Q: A single tryptophan sits among the phenylalanines and charged residues of a mostly helical site on a MarR family protein from Leptospira. The candidate partner is an 87-residue minibinder.

The target, possibly one domain of the protein: MNGLELFPEQWFVLVRLMKQPGCSQSDLGRDFDDRPSMARALRNMEEKGWIKIQSDPEDKRKNQVYPTKKGSEIYQLMVSVVTEERKRMFKKLSAQDFKTFKRIIDQIYEESLD

The starting binder: MFFFFFLFLSPDNREEVEEFLKEVFELLKKYVKKAQNYKKALKKMDKNSPEYKKLKKKFKKLVKFLREAYDDVENYLIYLTLKFLNQ

Computed backbone of the complex, before any changes:
Amino acid sequence: MNGLELFPEQWFVLVRLMKQPGCSQSDLGRDFDDRPSMARALRNMEEKGWIKIQSDPEDKRKNQVYPTKKGSEIYQLMVSVVTEERKRMFKKLSAQDFKTFKRIIDQIYEESLD
Amino acid sequence: MFFFFFLFLSPDNREEVEEFLKEVFELLKKYVKKAQNYKKALKKMDKNSPEYKKLKKKFKKLVKFLREAYDDVENYLIYLTLKFLNQ
């Protein structure tokens, strides 16, 4: 973790970009309460090569944000590492408990489509 | 959705996180039971009735909410893990 320099806000950005590449800076800021902090996090991620920002010349809030290959690889690494550390850190909230709960919700959802 | 709510509850240690999330899971279990009850009621109703259509809409909204809430809890746990690792 120490050599990765991944701040918590930046993981949130990567999660969103894996689901919606090309979303705007305003879309990312909508889910995060501190817009100046989000802007600094995005600049840091761009400097690290984790994202690419396609500029909108008229309004920076409309800039489109994309993950790079390096950013996608960082996301996958973090999912692995953090899942294992979560198991050690939060003993009463095991990954198995989360999987069981998710399975129940997904089952109900699939049945709702009928 | 719940992610912004969780940012106002900034537990300082592992025990506080576990107790907080225990409360969140109990709330989500209550809503899962409510969704299961809606499903049972829908199975007994005339699918062409206005009552069926209204309850089906409520059921679909609740199940979508539950999926999103689960994702937010998972994302919040990863956020807290990163916060504690950076300490």

What is the evidence?

A: Every structure and every effect on binding here is computed, not measured. The starting binder has no reliable modelled placement on the target. Each trial mutates the template, meaning the best binder so far.

Q: What comes of Leu7Phe in the binder's first helix and Leu28Met in its second?

A: Predicted affinity is about unchanged, so the template stays. Phe7 finds no consistent partner and Met28 only grazes target Ile105, so neither hydrophobic swap seems to supply an anchor.

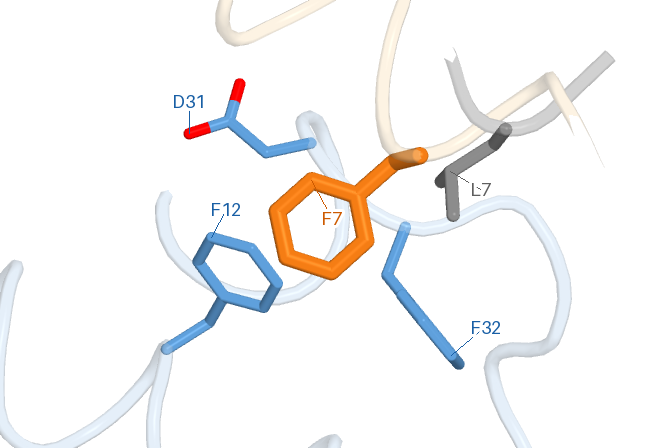
Leu7Phe near target Phe12, Asp31 and Phe32, with the old side chain gray, the new one orange and target residues blue. In every panel, a dashed line is a polar contact in that particular model; the text goes by what most predictions agree on, which may be fewer bonds.

Q: And Val73Leu with Leu82Arg, both in the third helix?

A: The pair scores below the template and is dropped. One enlarges a hydrophobic side chain and the other introduces a charge, but without a dependable pose neither can be blamed.

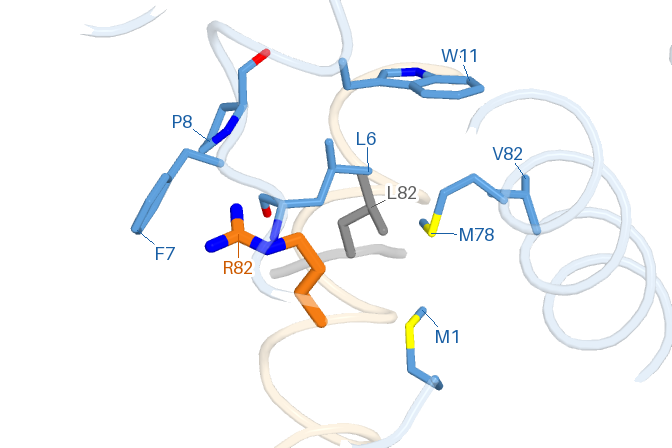
Leu82Arg with target Leu6, Phe7, Trp11 and Met78.

Q: What about Phe4Ile in the first helix and Arg67Gln in the third?

A: They are expected to hurt. The binder gives up a ring and a positive charge, and its placement remains too uncertain to show why that matters.

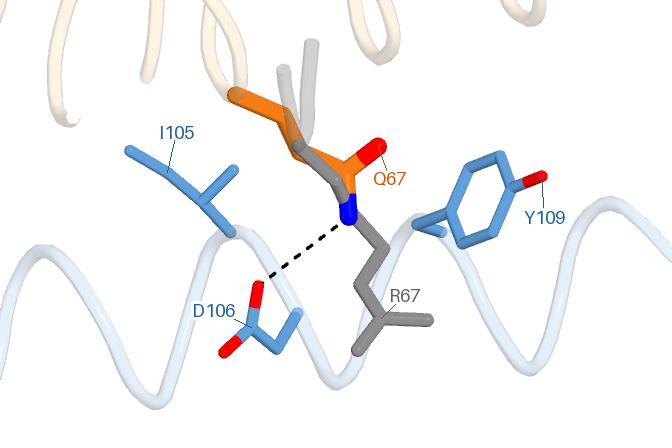
Arg67Gln with target Ile105, Asp106 and Tyr109.

Q: How does Val32Ala in the second helix fare with Tyr70Phe, Asn75Asp and Leu82Phe in the third?

A: This is a poorer predicted binder, and the template stands. No trustworthy pose emerges to separate the effects of the four mutations.

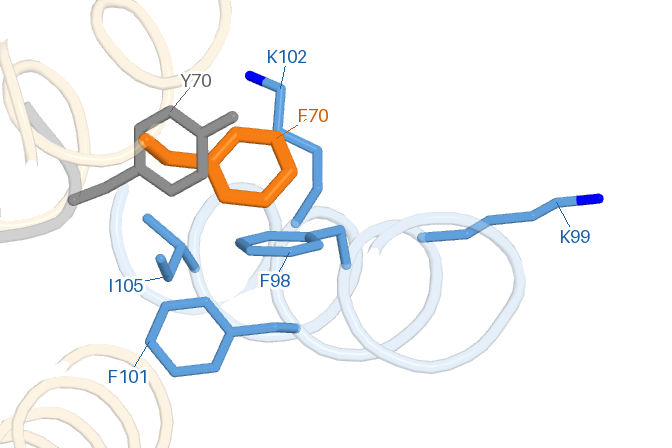
Tyr70Phe with target Phe98, Phe101, Lys102 and Ile105.

Q: Suppose the second helix takes Val17Tyr and Leu21Met, and the third Asn86Tyr?

A: Predicted affinity is lower, so none is kept. The added aromatic bulk does not settle the binder on the target, leaving no contacts to interpret.

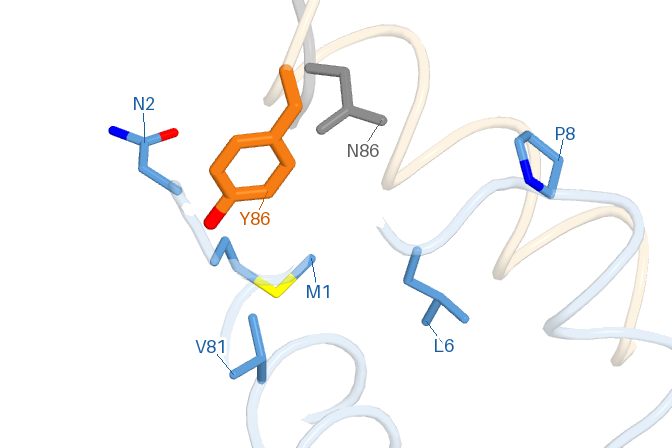
Asn86Tyr with target Met1, Leu6, Pro8 and Val81.

Q: What if Leu7Phe is paired with Glu18Gln in the second helix?

A: That is expected to be a weaker binder and is set aside. Leu7Phe was in a neutral pair earlier, which casts suspicion on removing the charge of Glu18, though no reliable pose supports the idea.

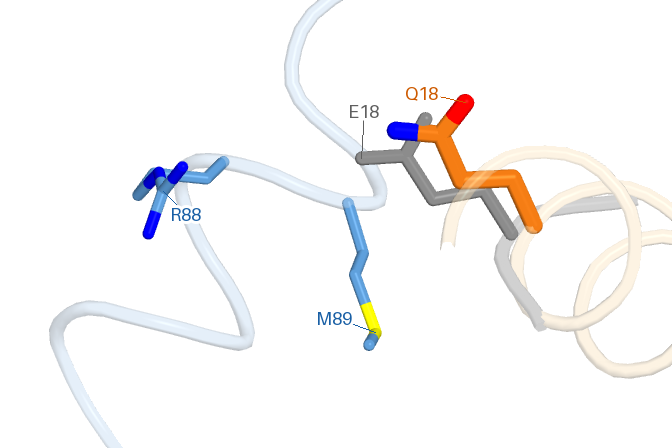
Glu18Gln near target Arg88 and Met89, with the old binder laid onto the new pose.

Q: What happens with Leu9Tyr in a loop, Lys29Gln in the second helix, and Thr81Ser and Leu82Phe in the third?

A: The set scores above the starting binder and becomes the template. A definite pose appears, with Phe82 nestled among target Leu6, Phe7, Pro8, Trp11, Met78 and Val82. Gln29 rests on target Phe101 and Ser81 on target Glu85, while Tyr9 has no regular partner. A large ring plausibly suits that hydrophobic pocket, but Leu82Phe was also in a losing set, so it cannot take sole credit.

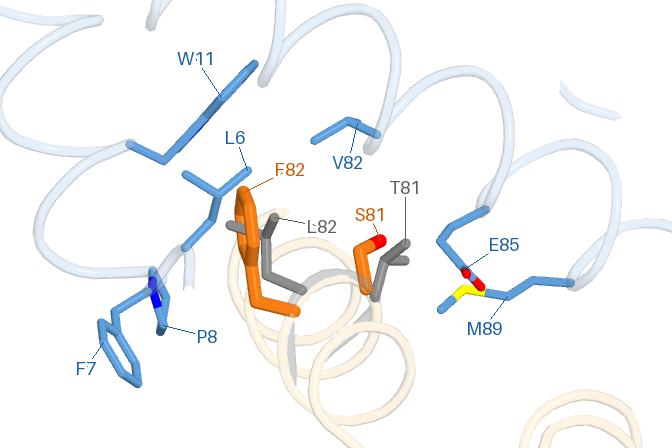
Leu82Phe and Thr81Ser with target Leu6, Phe7, Trp11, Val82 and Glu85.

Q: How about Tyr70Phe with Ile78Ser, both in the third helix?

A: Predicted affinity is higher, and both are carried forward. Phe70 loses the tyrosine's hydrogen bond to the backbone of target Phe98 and its contact with Phe101, but stays against Phe98, Lys102 and Ile105. Ile78 lay against target Trp11, Phe12 and Val82, whereas Ser78 hydrogen-bonds to Trp11.

The second helix changes partners too. Binder Glu18 reaches target Phe90 and Glu19 forms a salt bridge with target Lys92, while Arg14 gives up its bridge to target Glu85. The smaller serine may let the binder seat differently, although neither mutation is isolated.

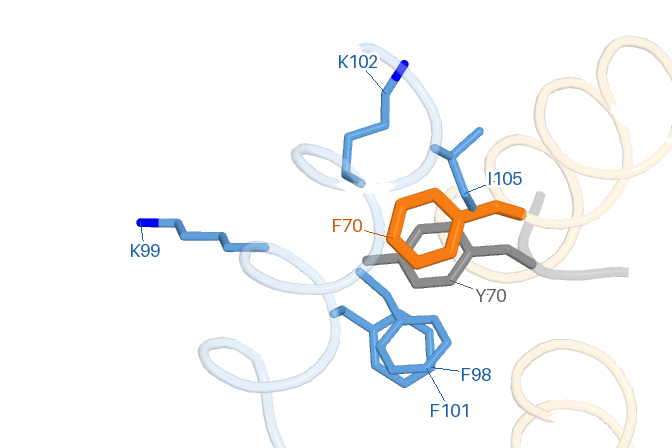
Tyr70Phe with target Phe98, Phe101, Lys102 and Ile105.

Q: What do Arg14Lys in the second helix and Asn75Asp in the third do?

A: They score about level with the template, which is retained. Asp75 replaces a hydrogen bond to target Lys19 with salt bridges to Lys19 and Arg16, and binder Asp72 also pairs with Arg16. Lys14 hydrogen-bonds to the backbone of target Met89 but loses the arginine's contact with Phe90. The changes may cancel, or the new bridges may barely repay the cost of shedding water.

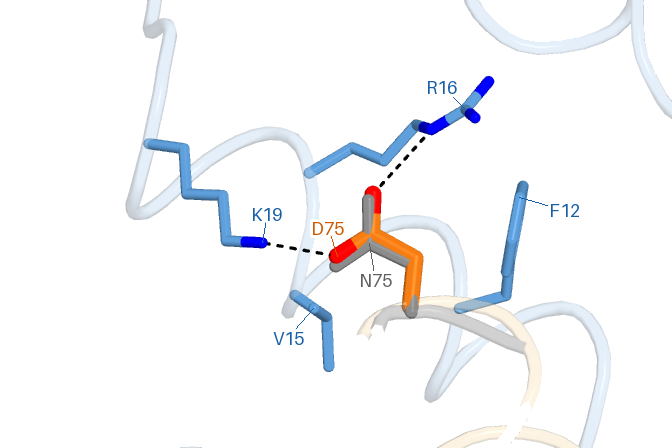
Asn75Asp with target Phe12, Val15, Arg16 and Lys19.

Q: Consider Phe4Leu, Glu18Met, Leu21Lys and Phe70His, spread over all three helices.

A: The result is a far poorer predicted binder and is discarded. The pose becomes unreliable. In the template, Phe4 touches target Asp31, Leu21 meets target Leu93, and Phe70 lies on target Phe98 and Ile105. Glu18 hydrogen-bonds to the backbone of target Lys91 and Lys92. Methionine cannot replace those bonds well, and lysine and histidine bring polarity to greasy surfaces, so several causes are plausible.

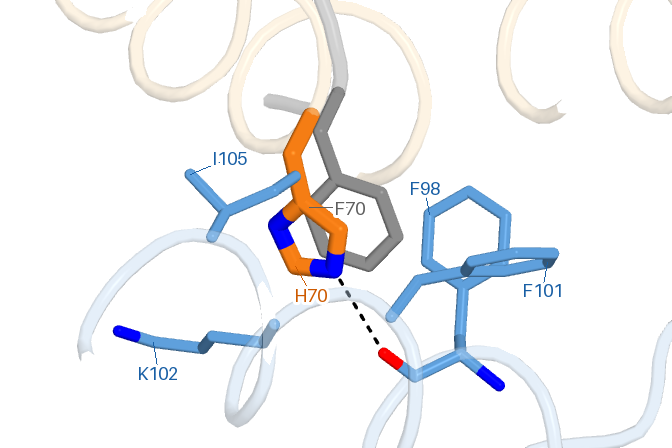
Phe70His with target Phe98, Phe101, Lys102 and Ile105.

Q: And Met1Gln at the binder's tip, together with Glu18Tyr?

A: Predicted affinity is much lower, so the template stays. The binder again loses its defined placement. Met1 had no stable target contact, making Glu18 the likelier cause: a tyrosine ring is a poor substitute for a carboxylate accepting hydrogen bonds from the target's loop.

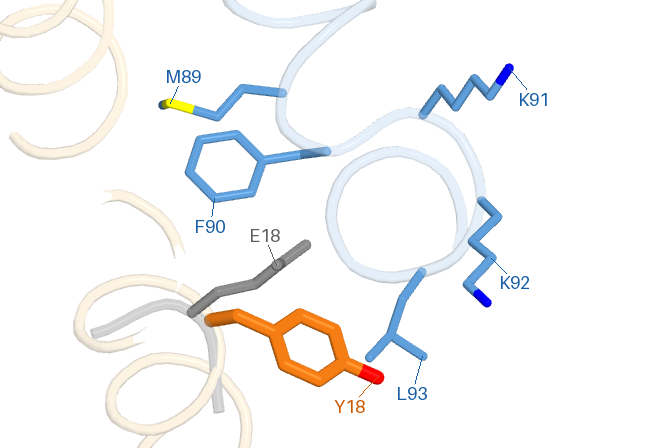
Glu18Tyr with the target stretch from Met89 to Leu93.

Q: What of Glu18Phe, Leu21Val and Lys22Ser in the second helix, plus Leu66Thr in the third?

A: They are expected to hurt badly and are not kept. Here a pose survives. Phe18 touches target Lys92 and Leu93 but makes no backbone hydrogen bonds. The shorter Val21 and Ser22 only brush Leu93, and Ser22 lacks the lysine's contact with Lys92. Thr66 still meets target Ile105.

Elsewhere, binder Glu19 loses its bridge to target Lys92, and binder Leu77 and Leu80 leave target Leu93 and Phe90, respectively. The grip on the whole loop seems to loosen.

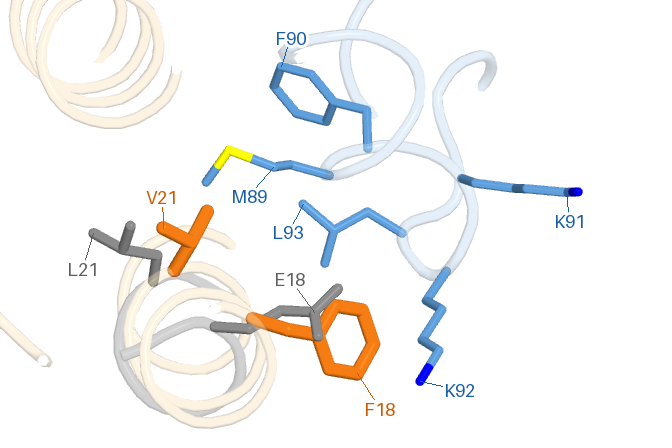
Glu18Phe and Leu21Val with target Phe90, Lys91, Lys92 and Leu93.

Q: How do the third-helix neighbors Glu74Gln and Asn75Asp perform?

A: They score far below the template, which stands. Asp75 again bridges to target Arg16 and Lys19, while Gln74 hydrogen-bonds to target Arg86 instead of lying on Phe98 as the glutamate did. Despite some new packing elsewhere, binder Glu18 loses its bond to the backbone of target Lys92, and Glu19 its salt bridge there. Since Asn75Asp was tolerated alongside Arg14Lys, Glu74Gln is the stronger suspect, perhaps by shifting the binder away from the loop.

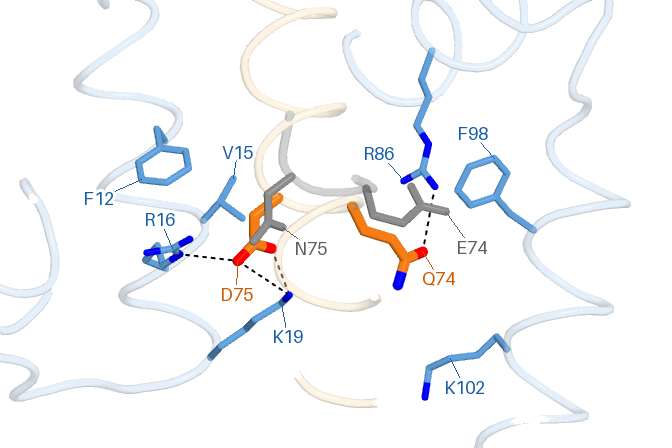
Asn75Asp and Glu74Gln with target Arg16, Lys19, Arg86 and Phe98.

Q: What follows from Phe2Asn in the opening loop, Phe6Lys in the first helix and Gln36Ile in the second?

A: This is a better predicted binder and takes over as the template. Neither phenylalanine had a steady partner. Now Asn2 skims target Arg30 and Asp31, and Lys6 lies against target Asp33, so polar residues may suit this charged edge. Ile36 only lightly touches target Ile104 and Ile108, where glutamine packed against Ile108.

Binder Phe5 also gains target Phe12 and Phe32, Glu74 bridges to target Lys19, and Asp72 no longer crowds the like-charged target Asp31. These shifts may outweigh the packing that binder Phe70 and Asn75 lose.

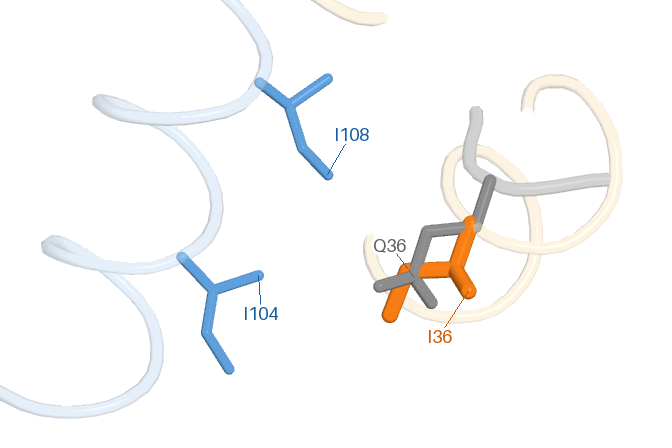
Gln36Ile with target Ile104 and Ile108.

Q: What about Val24Ile and Val32Lys in the second helix?

A: They are expected to help, and both join the template. Position 24 has no steady target contact before or after. Val32 touched target Phe101 and Ile105, while Lys32 lies along Phe101 and Ile104, probably using its hydrocarbon stem and leaving its charge in water. Binder Leu28 gains target Phe101, although binder Asp71 loses a bridge to target Lys102. The credit cannot be divided between the two.

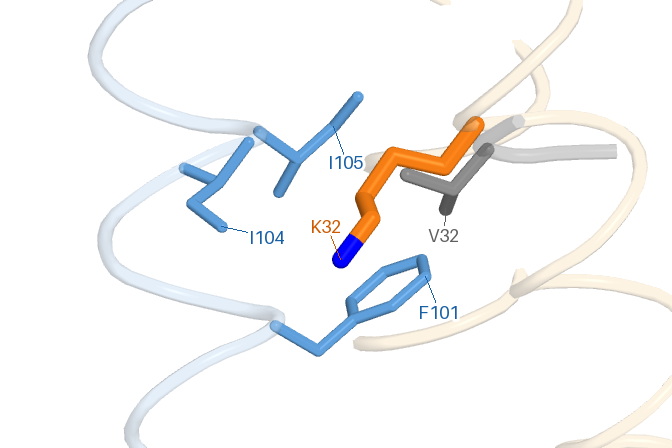
Val32Lys with target Phe101, Ile104 and Ile105.

Q: Suppose Arg14Met and Lys39Asn in the second helix accompany Ser78Phe and Phe84Leu in the third?

A: That is expected to be a much weaker binder and is dropped. No dependable pose remains. In the template, Ser78 hydrogen-bonds to target Trp11, Lys39 bridges to target Glu111, and Arg14 and Phe84 both touch target Met89. Phenylalanine cannot make the serine's bond and may crowd Trp11, while asparagine removes the charge pairing. Any of the four could contribute.

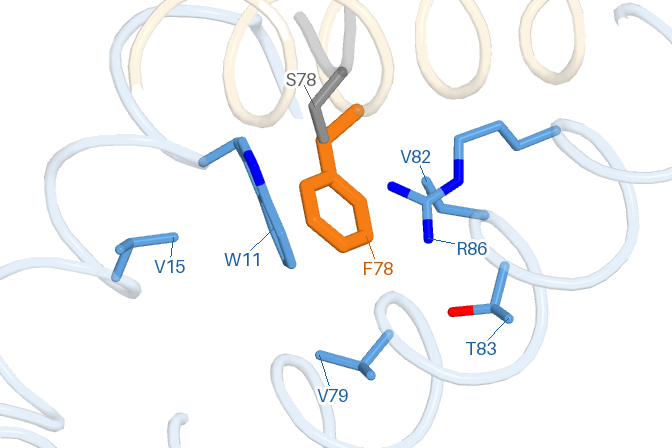
Ser78Phe with target Trp11, Val15, Val82 and Arg86.

Q: How does Glu18Tyr do alongside Leu80Thr in the third helix?

A: Predicted affinity is far lower, and the template holds. The placement turns uncertain. Both original residues touch target Phe90, so the pair probably forfeits hydrophobic cover as well as the glutamate's backbone bonds. Every replacement of Glu18 so far has accompanied a loss, though never on its own.

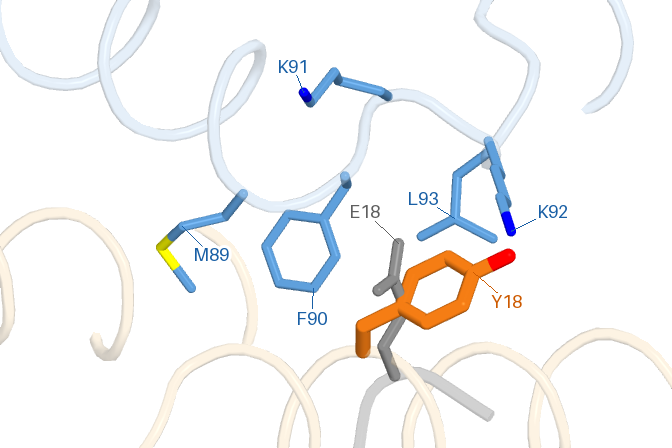
Glu18Tyr with target Met89, Phe90, Lys91, Lys92 and Leu93.

Q: And Leu66Tyr, Arg67Tyr, Tyr79Arg and Leu85Thr along the third helix?

A: They score well below the template and are left out. There is no reliable pose afterward. Beforehand, Leu66 meets target Ile105, Arg67 bridges to target Asp106, Tyr79 lies among target Pro8, Phe12 and Phe32, and Leu85 touches target Val81 and Glu85. Removing a matched charge while putting another into an aromatic patch is a likely cost.

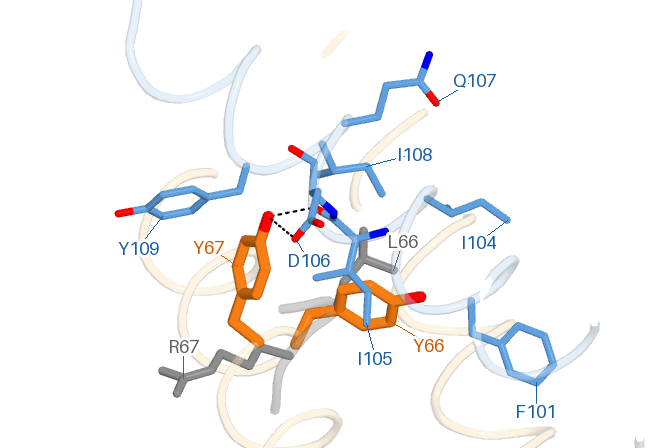
Arg67Tyr and Leu66Tyr with target Ile105, Asp106, Ile108 and Tyr109.

Q: What results from Met1Lys and Asn2His in the opening loop, with Ser81Tyr and Phe84Met in the third helix?

A: They give a much poorer predicted binder, so the template is unchanged. The pose is again in doubt. Met1 and Asn2 had touched target Asp31, Ser81 target Arg86, and Phe84 target Met89. Tyrosine may be too bulky at 81, but the contacts do not single out a cause.

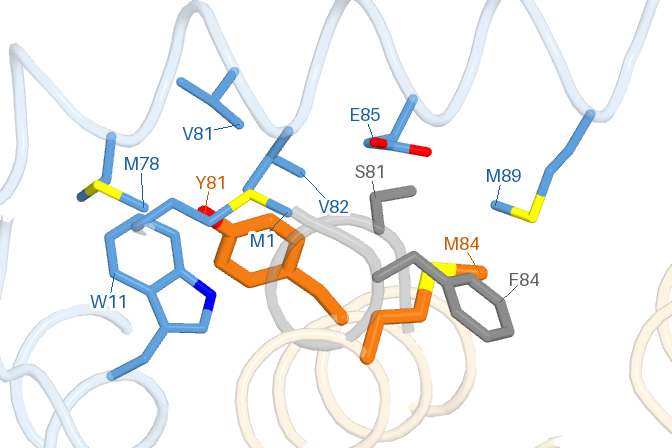
Ser81Tyr and Phe84Met with target Val81, Val82, Glu85 and Met89.

Q: Which design comes out best overall?

A: The template that gained Val24Ile and Val32Lys. It scores far above the start and has a confidently modelled interface. It also carries Phe2Asn, Phe6Lys, Leu9Tyr, Lys29Gln, Gln36Ile, Tyr70Phe, Ile78Ser, Thr81Ser and Leu82Phe.

Its sequence: MNFFFKLFYSPDNREEVEEFLKEIFELLQKYKKKAINYKKALKKMDKNSPEYKKLKKKFKKLVKFLREAFDDVENYLSYLSFKFLNQ

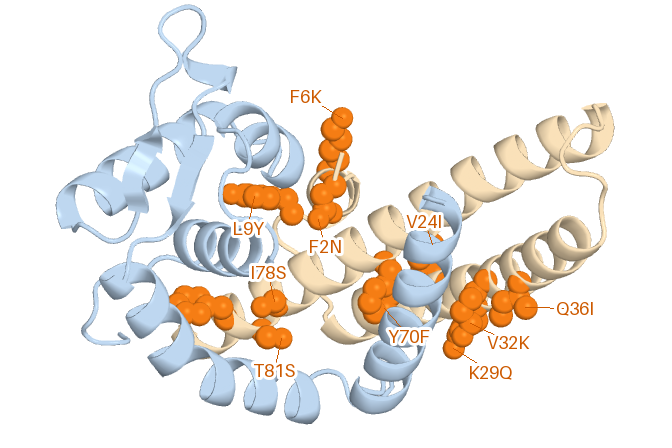
The final complex, with the target pale blue, the binder pale orange and side chains that differ from the start as orange spheres.

Q: What does this target want from a binder?

A: The predictions favor hydrophobic side chains over its greasy patches. Binder Phe82 fills the pocket by target Trp11, and Tyr79 covers target Phe12 and Phe32. Binder Phe25 and Phe70 lie on target Phe98 and Phe101, while Leu21, Leu77 and Leu80 between them cover target Phe90 and Leu93.

They also favor well-placed polar groups, above all binder Glu18 against the backbone of target Lys91 and Lys92. A small hydrogen-bonding serine suits position 78, and lysines suit 6 and 32. Binder Glu19, Glu74, Lys39 and Arg67 pair with target Lys92, Lys19, Glu111 and Asp106, respectively.

The predictions argue against replacing Glu18, neutralizing Glu74, adding bulk at 78 or 81, and putting charges on the hydrophobic patches, and extra salt bridges do not guarantee a gain. Because every trial combines mutations, each of these preferences remains an inference.